Scientist: How does a small binder suit a surface that mixes hydrophobic side chains, exposed backbone and both kinds of charge? The target is UPF0301 protein D2T30_12415 from Alphaproteobacteria.

Its sequence is: MDMTGKLLIAMPGMEDPRFEHAVVAICAHSPEGAMGLIVNKPLPKPAMSDLLGQLGITVPTSDLRGGEPILFGGPVETGRGFVLHSRDWPRGADQAGAIMEVSPDMAMTATRDILEAMASGHGPERALLALGYAGWGPGQLEAEIMSNGWLVADGDAELALGADHATKWMRALGAMGIDPRTLSASAGRA

The starting 65-residue minibinder is: SEERRQMYKRFIRRAKRQIEKKPWLRAYIILRRILRIMKRYGETEFYEEVMDLLKEVEAELIRAN

The two are predicted to dock like this:
């Protein structure tokens, strides 16, 4: 079972409040474990401009997507940033850094150069910056799916990378033909 | 166990290749995965080596302080 590039949709009875109504993009999955990013839970702080300023990245006042929130990606390493993004970046010679393919349409980058590109208007067409990630140990994600803790959906990049975070959970269920009121199982995440 | 010991060695080699070849994020994920397993089973043989590699990789990653 390899869920890389899929979306996990939290069941309504999720006991861990950090994952209540979460939509998680699975960025890596193997028998030894899984890693994913929550894509629908904005953080109130820091603002994108705060983080970019902290990193010494200059932002033109007229053209930044810095009004978009930074997301809570999950409870692991919450001081680390991960950008889930469309694969139209990088646009040419390889950029130095950690670029990881997630699906045919999405990648994850965790190095400063993508933030510099975004600030200068040369970044990917769609991008989300998350702090922290969700992790699963060996066999844990598989067991939670089998016990109905998560629904698994195809990794629709428009849904995953979209800016309308408040409606993602409901839209993901709707695309599967599922009424949230018919769901009953729950599971936790570390 | 000897199976986990061999797994750690394979994953450390894989992480080192990722560090040499640019995708530091893959190395980071591999090293975090091994570290969690080592802590779960109390297996410390490779702990210092994994922590040293993590320190090297984390210097290149985005940090919100």
């Amino acid at each position: 079972m390899d869920m890389t590039g899929k979306l996990l949709i939290a069941m309504p009875g999720m006991e861990d409040p950090r994952f209540e109504h979460a939509v998680v993009a699975i960025c890596a999955h193997s028998p030894e474990g899984a890693m994913g990013l929550i894509v629908n839970k904005p953080l109130p702080k820091p603002a994108m401009s705060d983080l970019l300023g902290q990193l010494g990245i200059t932002v033109p006042t007229s053209d930044l997507r810095g009004g978009e929130p930074i997301l809570f990606g999950g409870p692991v390493e919450t001081g680390r940033g991960f950008v889930l993004h469309s694969r139209d970046w990088p646009r040419g010679a390889d950029q130095a850094g950690a670029i990881m393919e997630v699906s045919p349409d999405m990648a994850m980058t965790a190095t400063r150069d993508i933030l510099e590109a975004m600030a200068s208007g040369h970044g990917p067409e769609r991008a989300l910056l998350a702090l922290g990630y969700a992790g699963w140990g060996p066999g844990q994600l598989e067991a939670e799916i089998m016990s109905n803790g998560w629904l698994v959906a195809d990794g629709d990049a428009e849904l995953a990378l979209g800016a309308d975070h408040a409606t993602k959970w409901m839209r993901a269920l709707g695309a599967m033909g599922i009424d949230p009121r018919t769901l009953s199982a729950s599971a936790g995440r570390a | 166990s000897e199976e986990r010991r061999q797994m750690y060695k394979r994953f450390i080699r894989r992480a080192k290749r990722q560090i040499e070849k640019k995708p530091w994020l893959r190395a980071y994920i591999i090293l975090r995965r091994i570290l969690r397993i080592m802590k779960r089973y109390g297996e410390t043989e490779f702990y210092e080596e994994v922590m040293d590699l993590l320190k090297e990789v984390e210097a290149e990653l985005i940090r919100a302080n």

Colleague: None of these binders has been made or assayed, so every structure and binding effect is a prediction. Each variant is built on, and compared with, the best design so far, called the reference.

Scientist: Is Arg26Lys likely to reinforce the interaction?

Colleague: No, it likely leaves it as is. In the binder's second helix, either side chain rests against target Met100, suggesting that both long stems serve. New contacts elsewhere with target Gly97 and Trp136 bring no net benefit, and Arg26 stays.

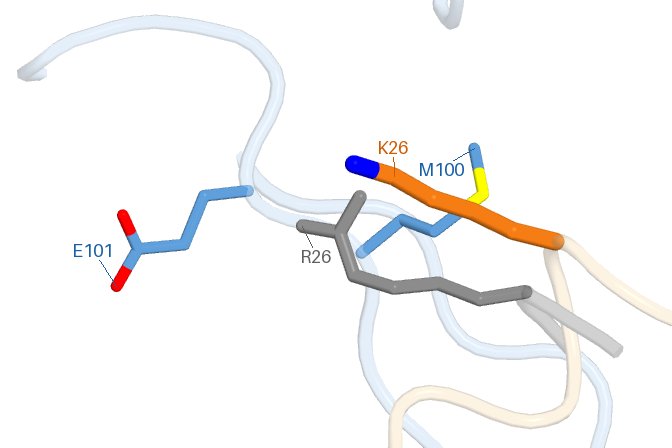
Arg26Lys near target Met100 and Glu101, with the old side chain gray, the new one orange and target residues blue. These views use one predicted model apiece and draw its polar contacts as dashes; only those that persist from model to model count as bonds in the text.

Scientist: Is the Ile62Phe variant a stronger or weaker binder?

Colleague: Neither, it is predicted to be about on par. In the binder's tail, Ile62 makes backbone hydrogen bonds with target Gly81 and Ala110 and nestles against Thr111 and Leu115. With phenylalanine the binder sits differently, and the ring meets target Ala28 and the stretch from Glu32 to Met35. The tie therefore doesn't show that a ring fits the original spot. Ile62 stays.

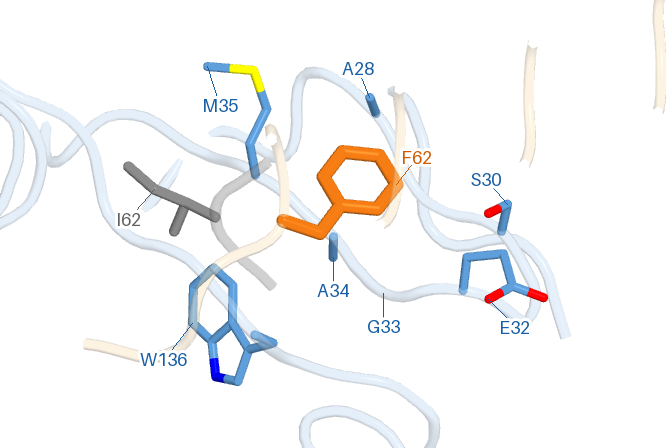
Ile62Phe, with the old binder laid onto the new pose, near target Ala28, Glu32 and Met35.

Scientist: Glu58Asn: keep or toss?

Colleague: Toss; predicted binding worsens. Glu58, in the binder's third helix, forms a salt bridge with target Arg80, despite lying near target Glu77. The shorter, neutral asparagine leaves the binder without a reliable placement, so the attraction probably outweighs the repulsion.

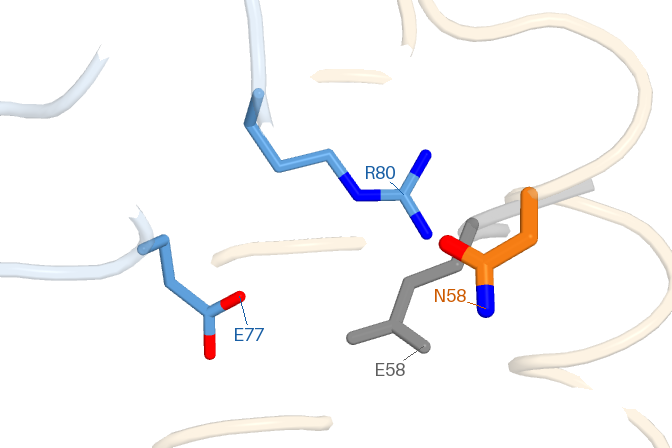
Glu58Asn with target Glu77 and Arg80.

Scientist: Suppose I claim that Leu25Gln binds better. Do you agree?

Colleague: I disagree; it is expected to bind worse. Leu25, in the second helix, sits among target Phe82, Met100, Met108 and Ala110. The variant has no convincing bound arrangement, plausibly because burying a polar amide in that greasy patch is costly. Leucine stays.

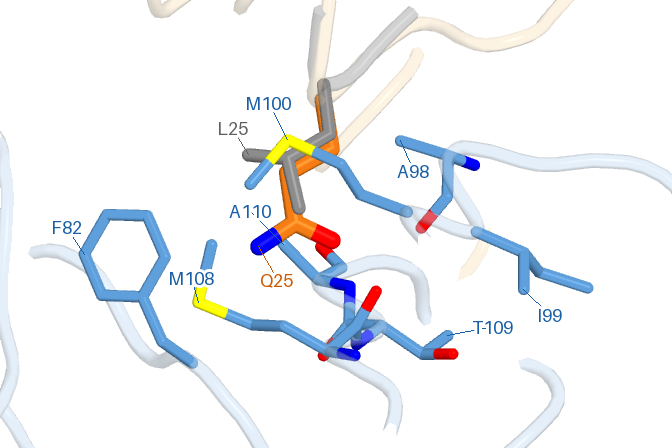
Leu25Gln, laid onto the earlier pose, with target Phe82, Met100, Met108 and Ala110.

Scientist: Does Arg63Asp bind more tightly or more loosely?

Colleague: More tightly, by prediction, and it becomes the reference. Arg63 in the tail lies against target Arg80, putting positive charges together. Aspartate only grazes that area, so relief of repulsion is a likely explanation. Elsewhere, binder Ile29 meets target Tyr133, binder Leu61 meets target Arg80, and the backbone of binder Ala64 hydrogen-bonds to target Gln54.

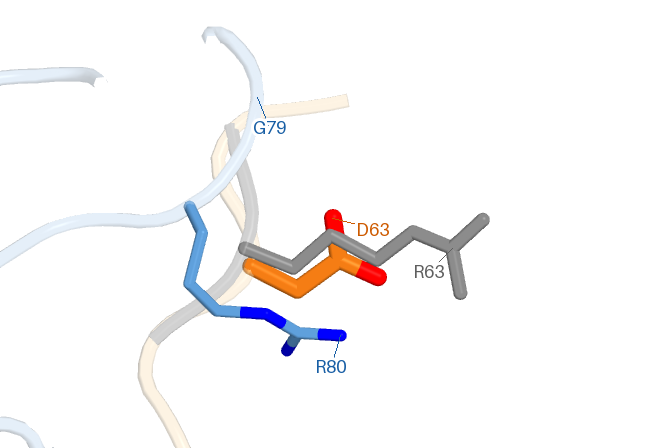
Arg63Asp with target Gly79 and Arg80.

Scientist: What's the binding outcome of Arg32His?

Colleague: A predicted reduction, so arginine stays. From the second helix, binder Arg32 forms a salt bridge with target Glu77. Histidine still touches and hydrogen-bonds to that glutamate, but being mostly neutral, it probably cannot replace the charge pairing. Binder Ile29 also loses target Tyr133.

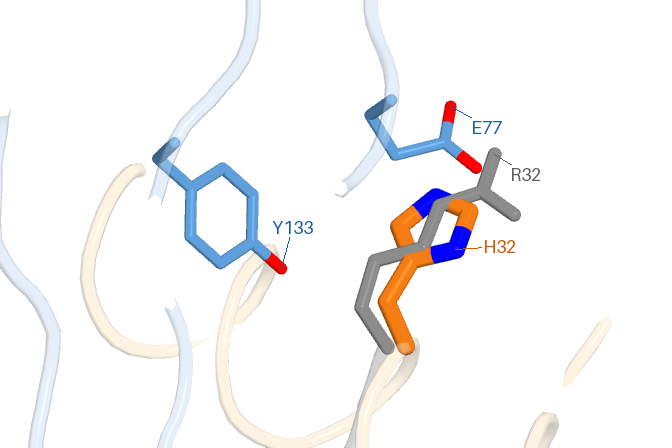
Arg32His with target Glu77 and Tyr133.

Scientist: Is Trp24Phe likely to strengthen the interaction?

Colleague: No, it is likely unchanged. Trp24 in the second helix lies against target Gly97, Ala98 and Thr111, whereas the smaller ring finds no lasting partner. Binder Leu25 gains target Thr109, and binder Ile29 loses target Tyr133. The tryptophan's contacts seem dispensable, but the reference stands.

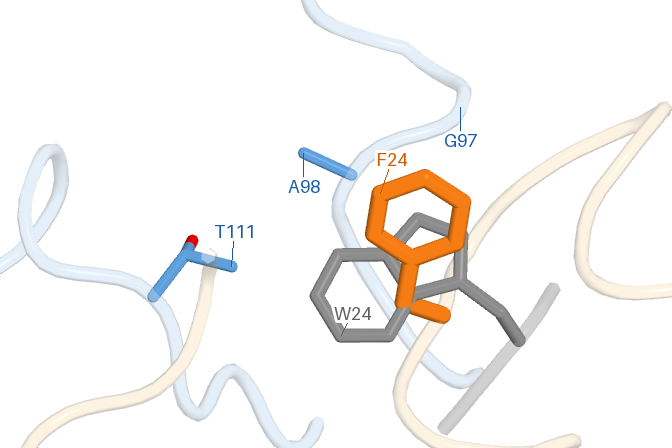
Trp24Phe with target Gly97, Ala98 and Thr111.

Scientist: Is Tyr28Phe stronger or weaker than the reference?

Colleague: Weaker, as modelled. Tyr28, in the same helix, leans on target Phe82. Without its hydroxyl, the ring meets target Glu77 instead. Binder Ile29 trades target Tyr133 for Met100, and binder Leu61 loses target Arg80. The hydroxyl may help position the ring, though no specific hydrogen bond explains it. Tyrosine stays.

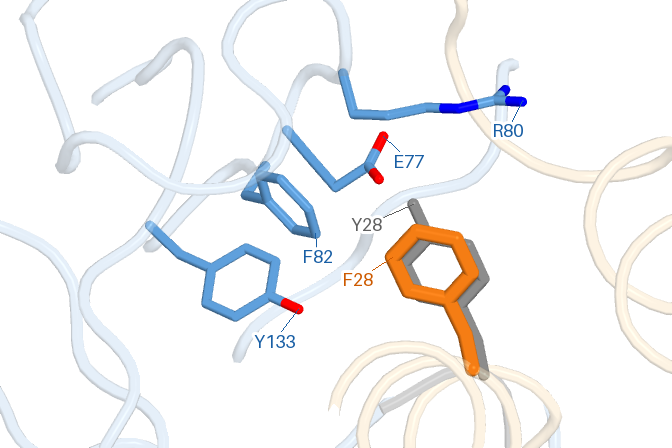
Tyr28Phe with target Glu77, Arg80, Phe82 and Tyr133.

Scientist: Keep or toss Arg32Tyr?

Colleague: Toss; computed binding worsens. Tyrosine touches target Val76 and Glu77 and hydrogen-bonds to the latter, but the salt bridge is gone. As with histidine, a hydrogen bond seems a poor substitute for positive charge.

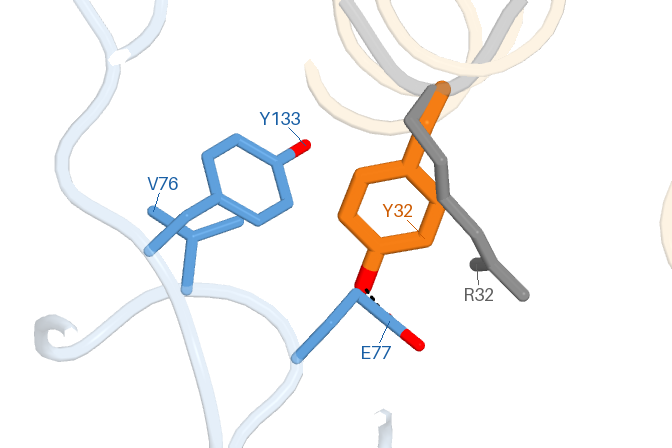
Arg32Tyr with target Val76, Glu77 and Tyr133.

Scientist: Claim: Leu25Met makes a better binder. Agree or disagree?

Colleague: Disagree; it is predicted to bind worse, so leucine remains. In the reference, binder Leu25 contacts target Ala98, Met100, Met108 and Ala110, while the variant's placement is uncertain. Since both glutamine and methionine fall short, the patch probably favors leucine's branched shape as well as its hydrophobicity.

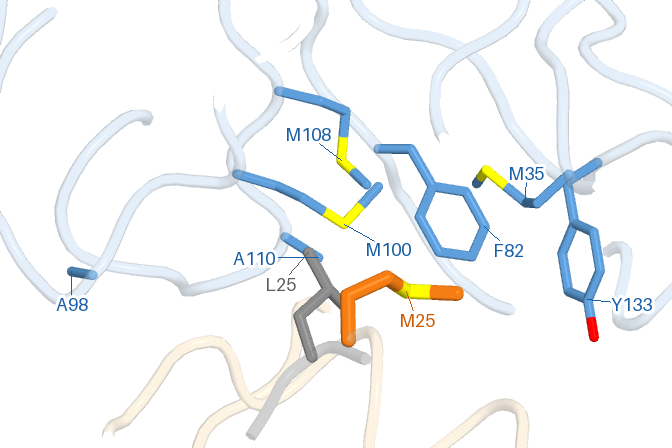
Leu25Met with target Ala98, Met100, Met108 and Ala110.

Scientist: Does Arg32Phe hold the target more tightly or more loosely?

Colleague: Far more loosely, in the prediction, and it is dropped. No dependable binding geometry emerges. Phenylalanine offers target Glu77 neither arginine's charge nor the hydrogen bond of histidine or tyrosine, which may explain the larger loss.

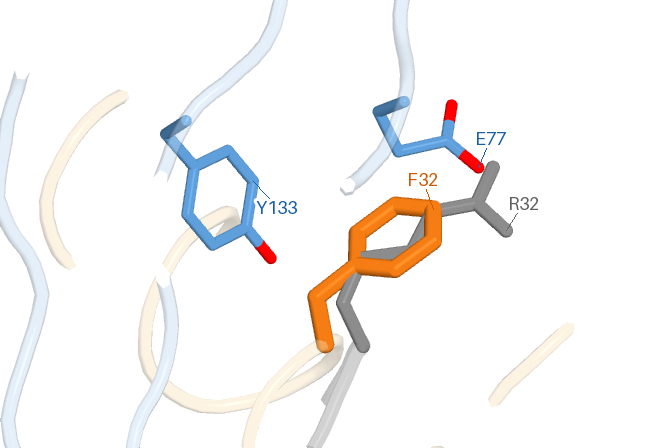
Arg32Phe with target Glu77 and Tyr133.

Scientist: What does Phe11Met do to binding?

Colleague: It brings a predicted improvement and is carried forward. In the binder's first helix, both side chains touch target Glu32, so that contact alone doesn't explain it. Flexible methionine may let the second helix settle: binder Leu25 gains target Thr109, binder Ile29 trades target Tyr133 for Met100, and binder Arg32 hydrogen-bonds to that tyrosine.

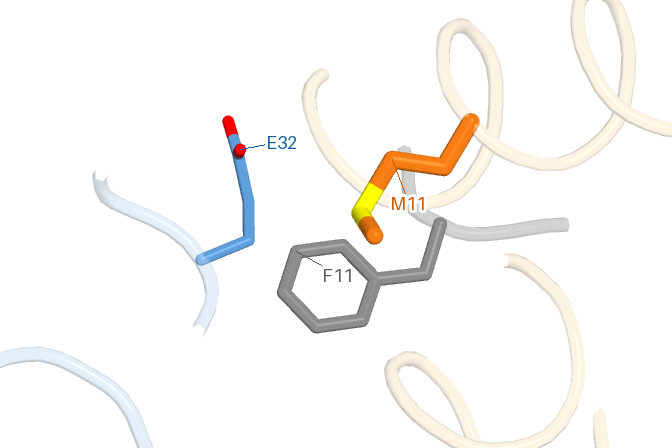
Phe11Met with target Glu32.

Scientist: Is the interaction likely to be reinforced by Glu60His?

Colleague: Yes, likely reinforced, and this variant becomes the reference. Either residue, in the third helix, only brushes target Ala110 and Thr111, so the benefit may be indirect. Binder Arg14 gains a salt bridge with target Glu32, and binder Tyr28 meets target Arg80, although binder Leu61 loses its backbone hydrogen bond to that arginine.

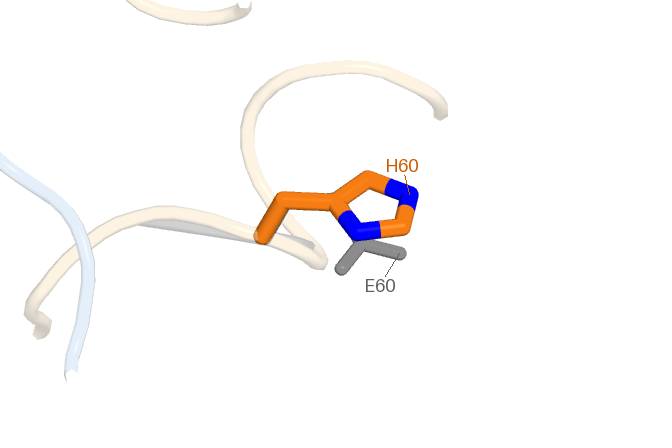
Glu60His, with no target residue close enough to be drawn.

Scientist: Is the Arg33Met variant stronger or weaker?

Colleague: Stronger, as computed, so the change is kept. Binder Arg33, in the second helix, hydrogen-bonds to target Ser30 and the backbone of target Gly33. Methionine gives up those bonds, retains contact with target Glu32 and Gly33, and adds Ala34. A nonpolar chain may fit this strand without the cost of stripping water from a charge. Binder Leu61 regains its bond to target Arg80, while binder Arg36 loses one to target Gln140.

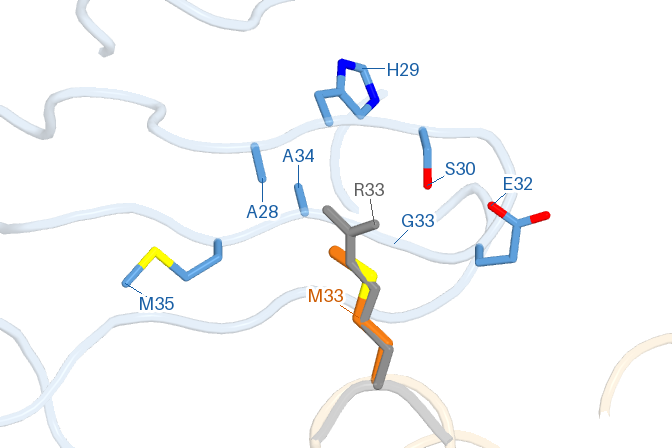
Arg33Met with target Ser30, Glu32, Gly33 and Ala34.

Scientist: Ile62Ser: keep or toss?

Colleague: Toss; predicted binding worsens greatly. Isoleucine ties the tail to target Arg80, Gly81 and Ala110 through backbone hydrogen bonds, while serine holds no stable contact. The binder shifts, its Leu25 and Tyr28 leave target Phe82, and its Ile29 leaves target Met100. New contacts with target Glu32 and Gly97 don't compensate. Hydrophobic bulk probably matters here, which also fits phenylalanine finding another resting place.

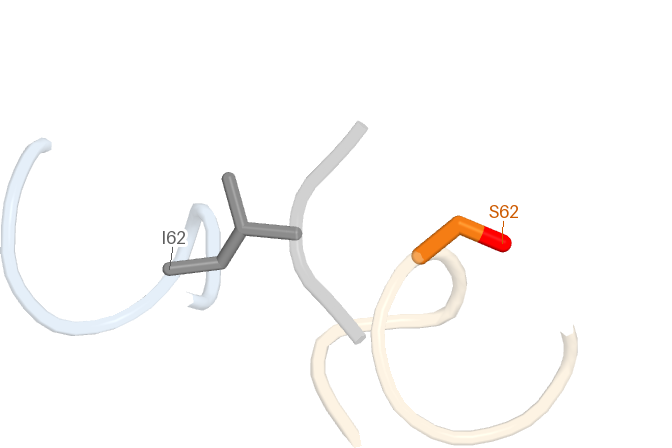
Ile62Ser, with the old binder laid onto the new pose and no target residue close enough to be drawn.

Scientist: Which design comes out best overall?

Colleague: The Phe11Met/Arg33Met/Glu60His/Arg63Asp variant, predicted to bind far better than the start, with a confidently modelled interface.

Its sequence is: SEERRQMYKRMIRRAKRQIEKKPWLRAYIILRMILRIMKRYGETEFYEEVMDLLKEVEAHLIDAN

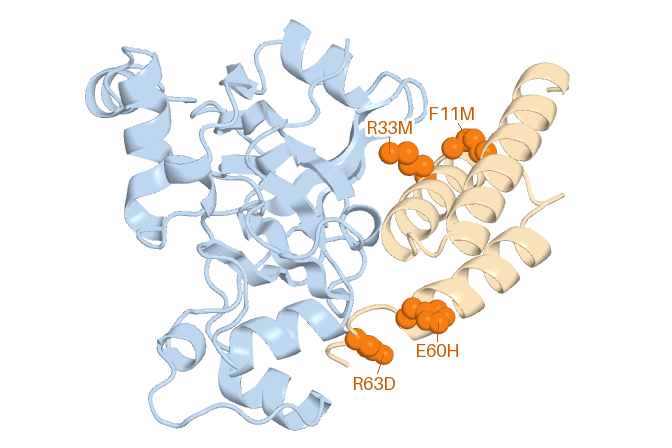
The whole final complex, with the target pale blue, the binder pale orange and side chains that differ from the start as orange spheres.

Scientist: So what does this target want from a binder?

Colleague: The predictions favor an interface carried by the second helix and the tail. That helix does best with leucine at 25 in the patch around target Phe82 and Met100, tyrosine at 28, arginine at 32 facing target Glu77, and methionine at 33. In the tail, hydrophobic Ile62 appears to anchor the backbone pairing with target Gly81 and Ala110.

Near target Arg80, the predictions favor acidic side chains at binder positions 58 and 63. They also prefer binder Met11 and His60, for less clear reasons. The things to avoid on the binder are a positive charge at 63, neutral replacements at 32 or 58, glutamine or methionine at 25, loss of the hydroxyl at 28, and a small polar residue at 62.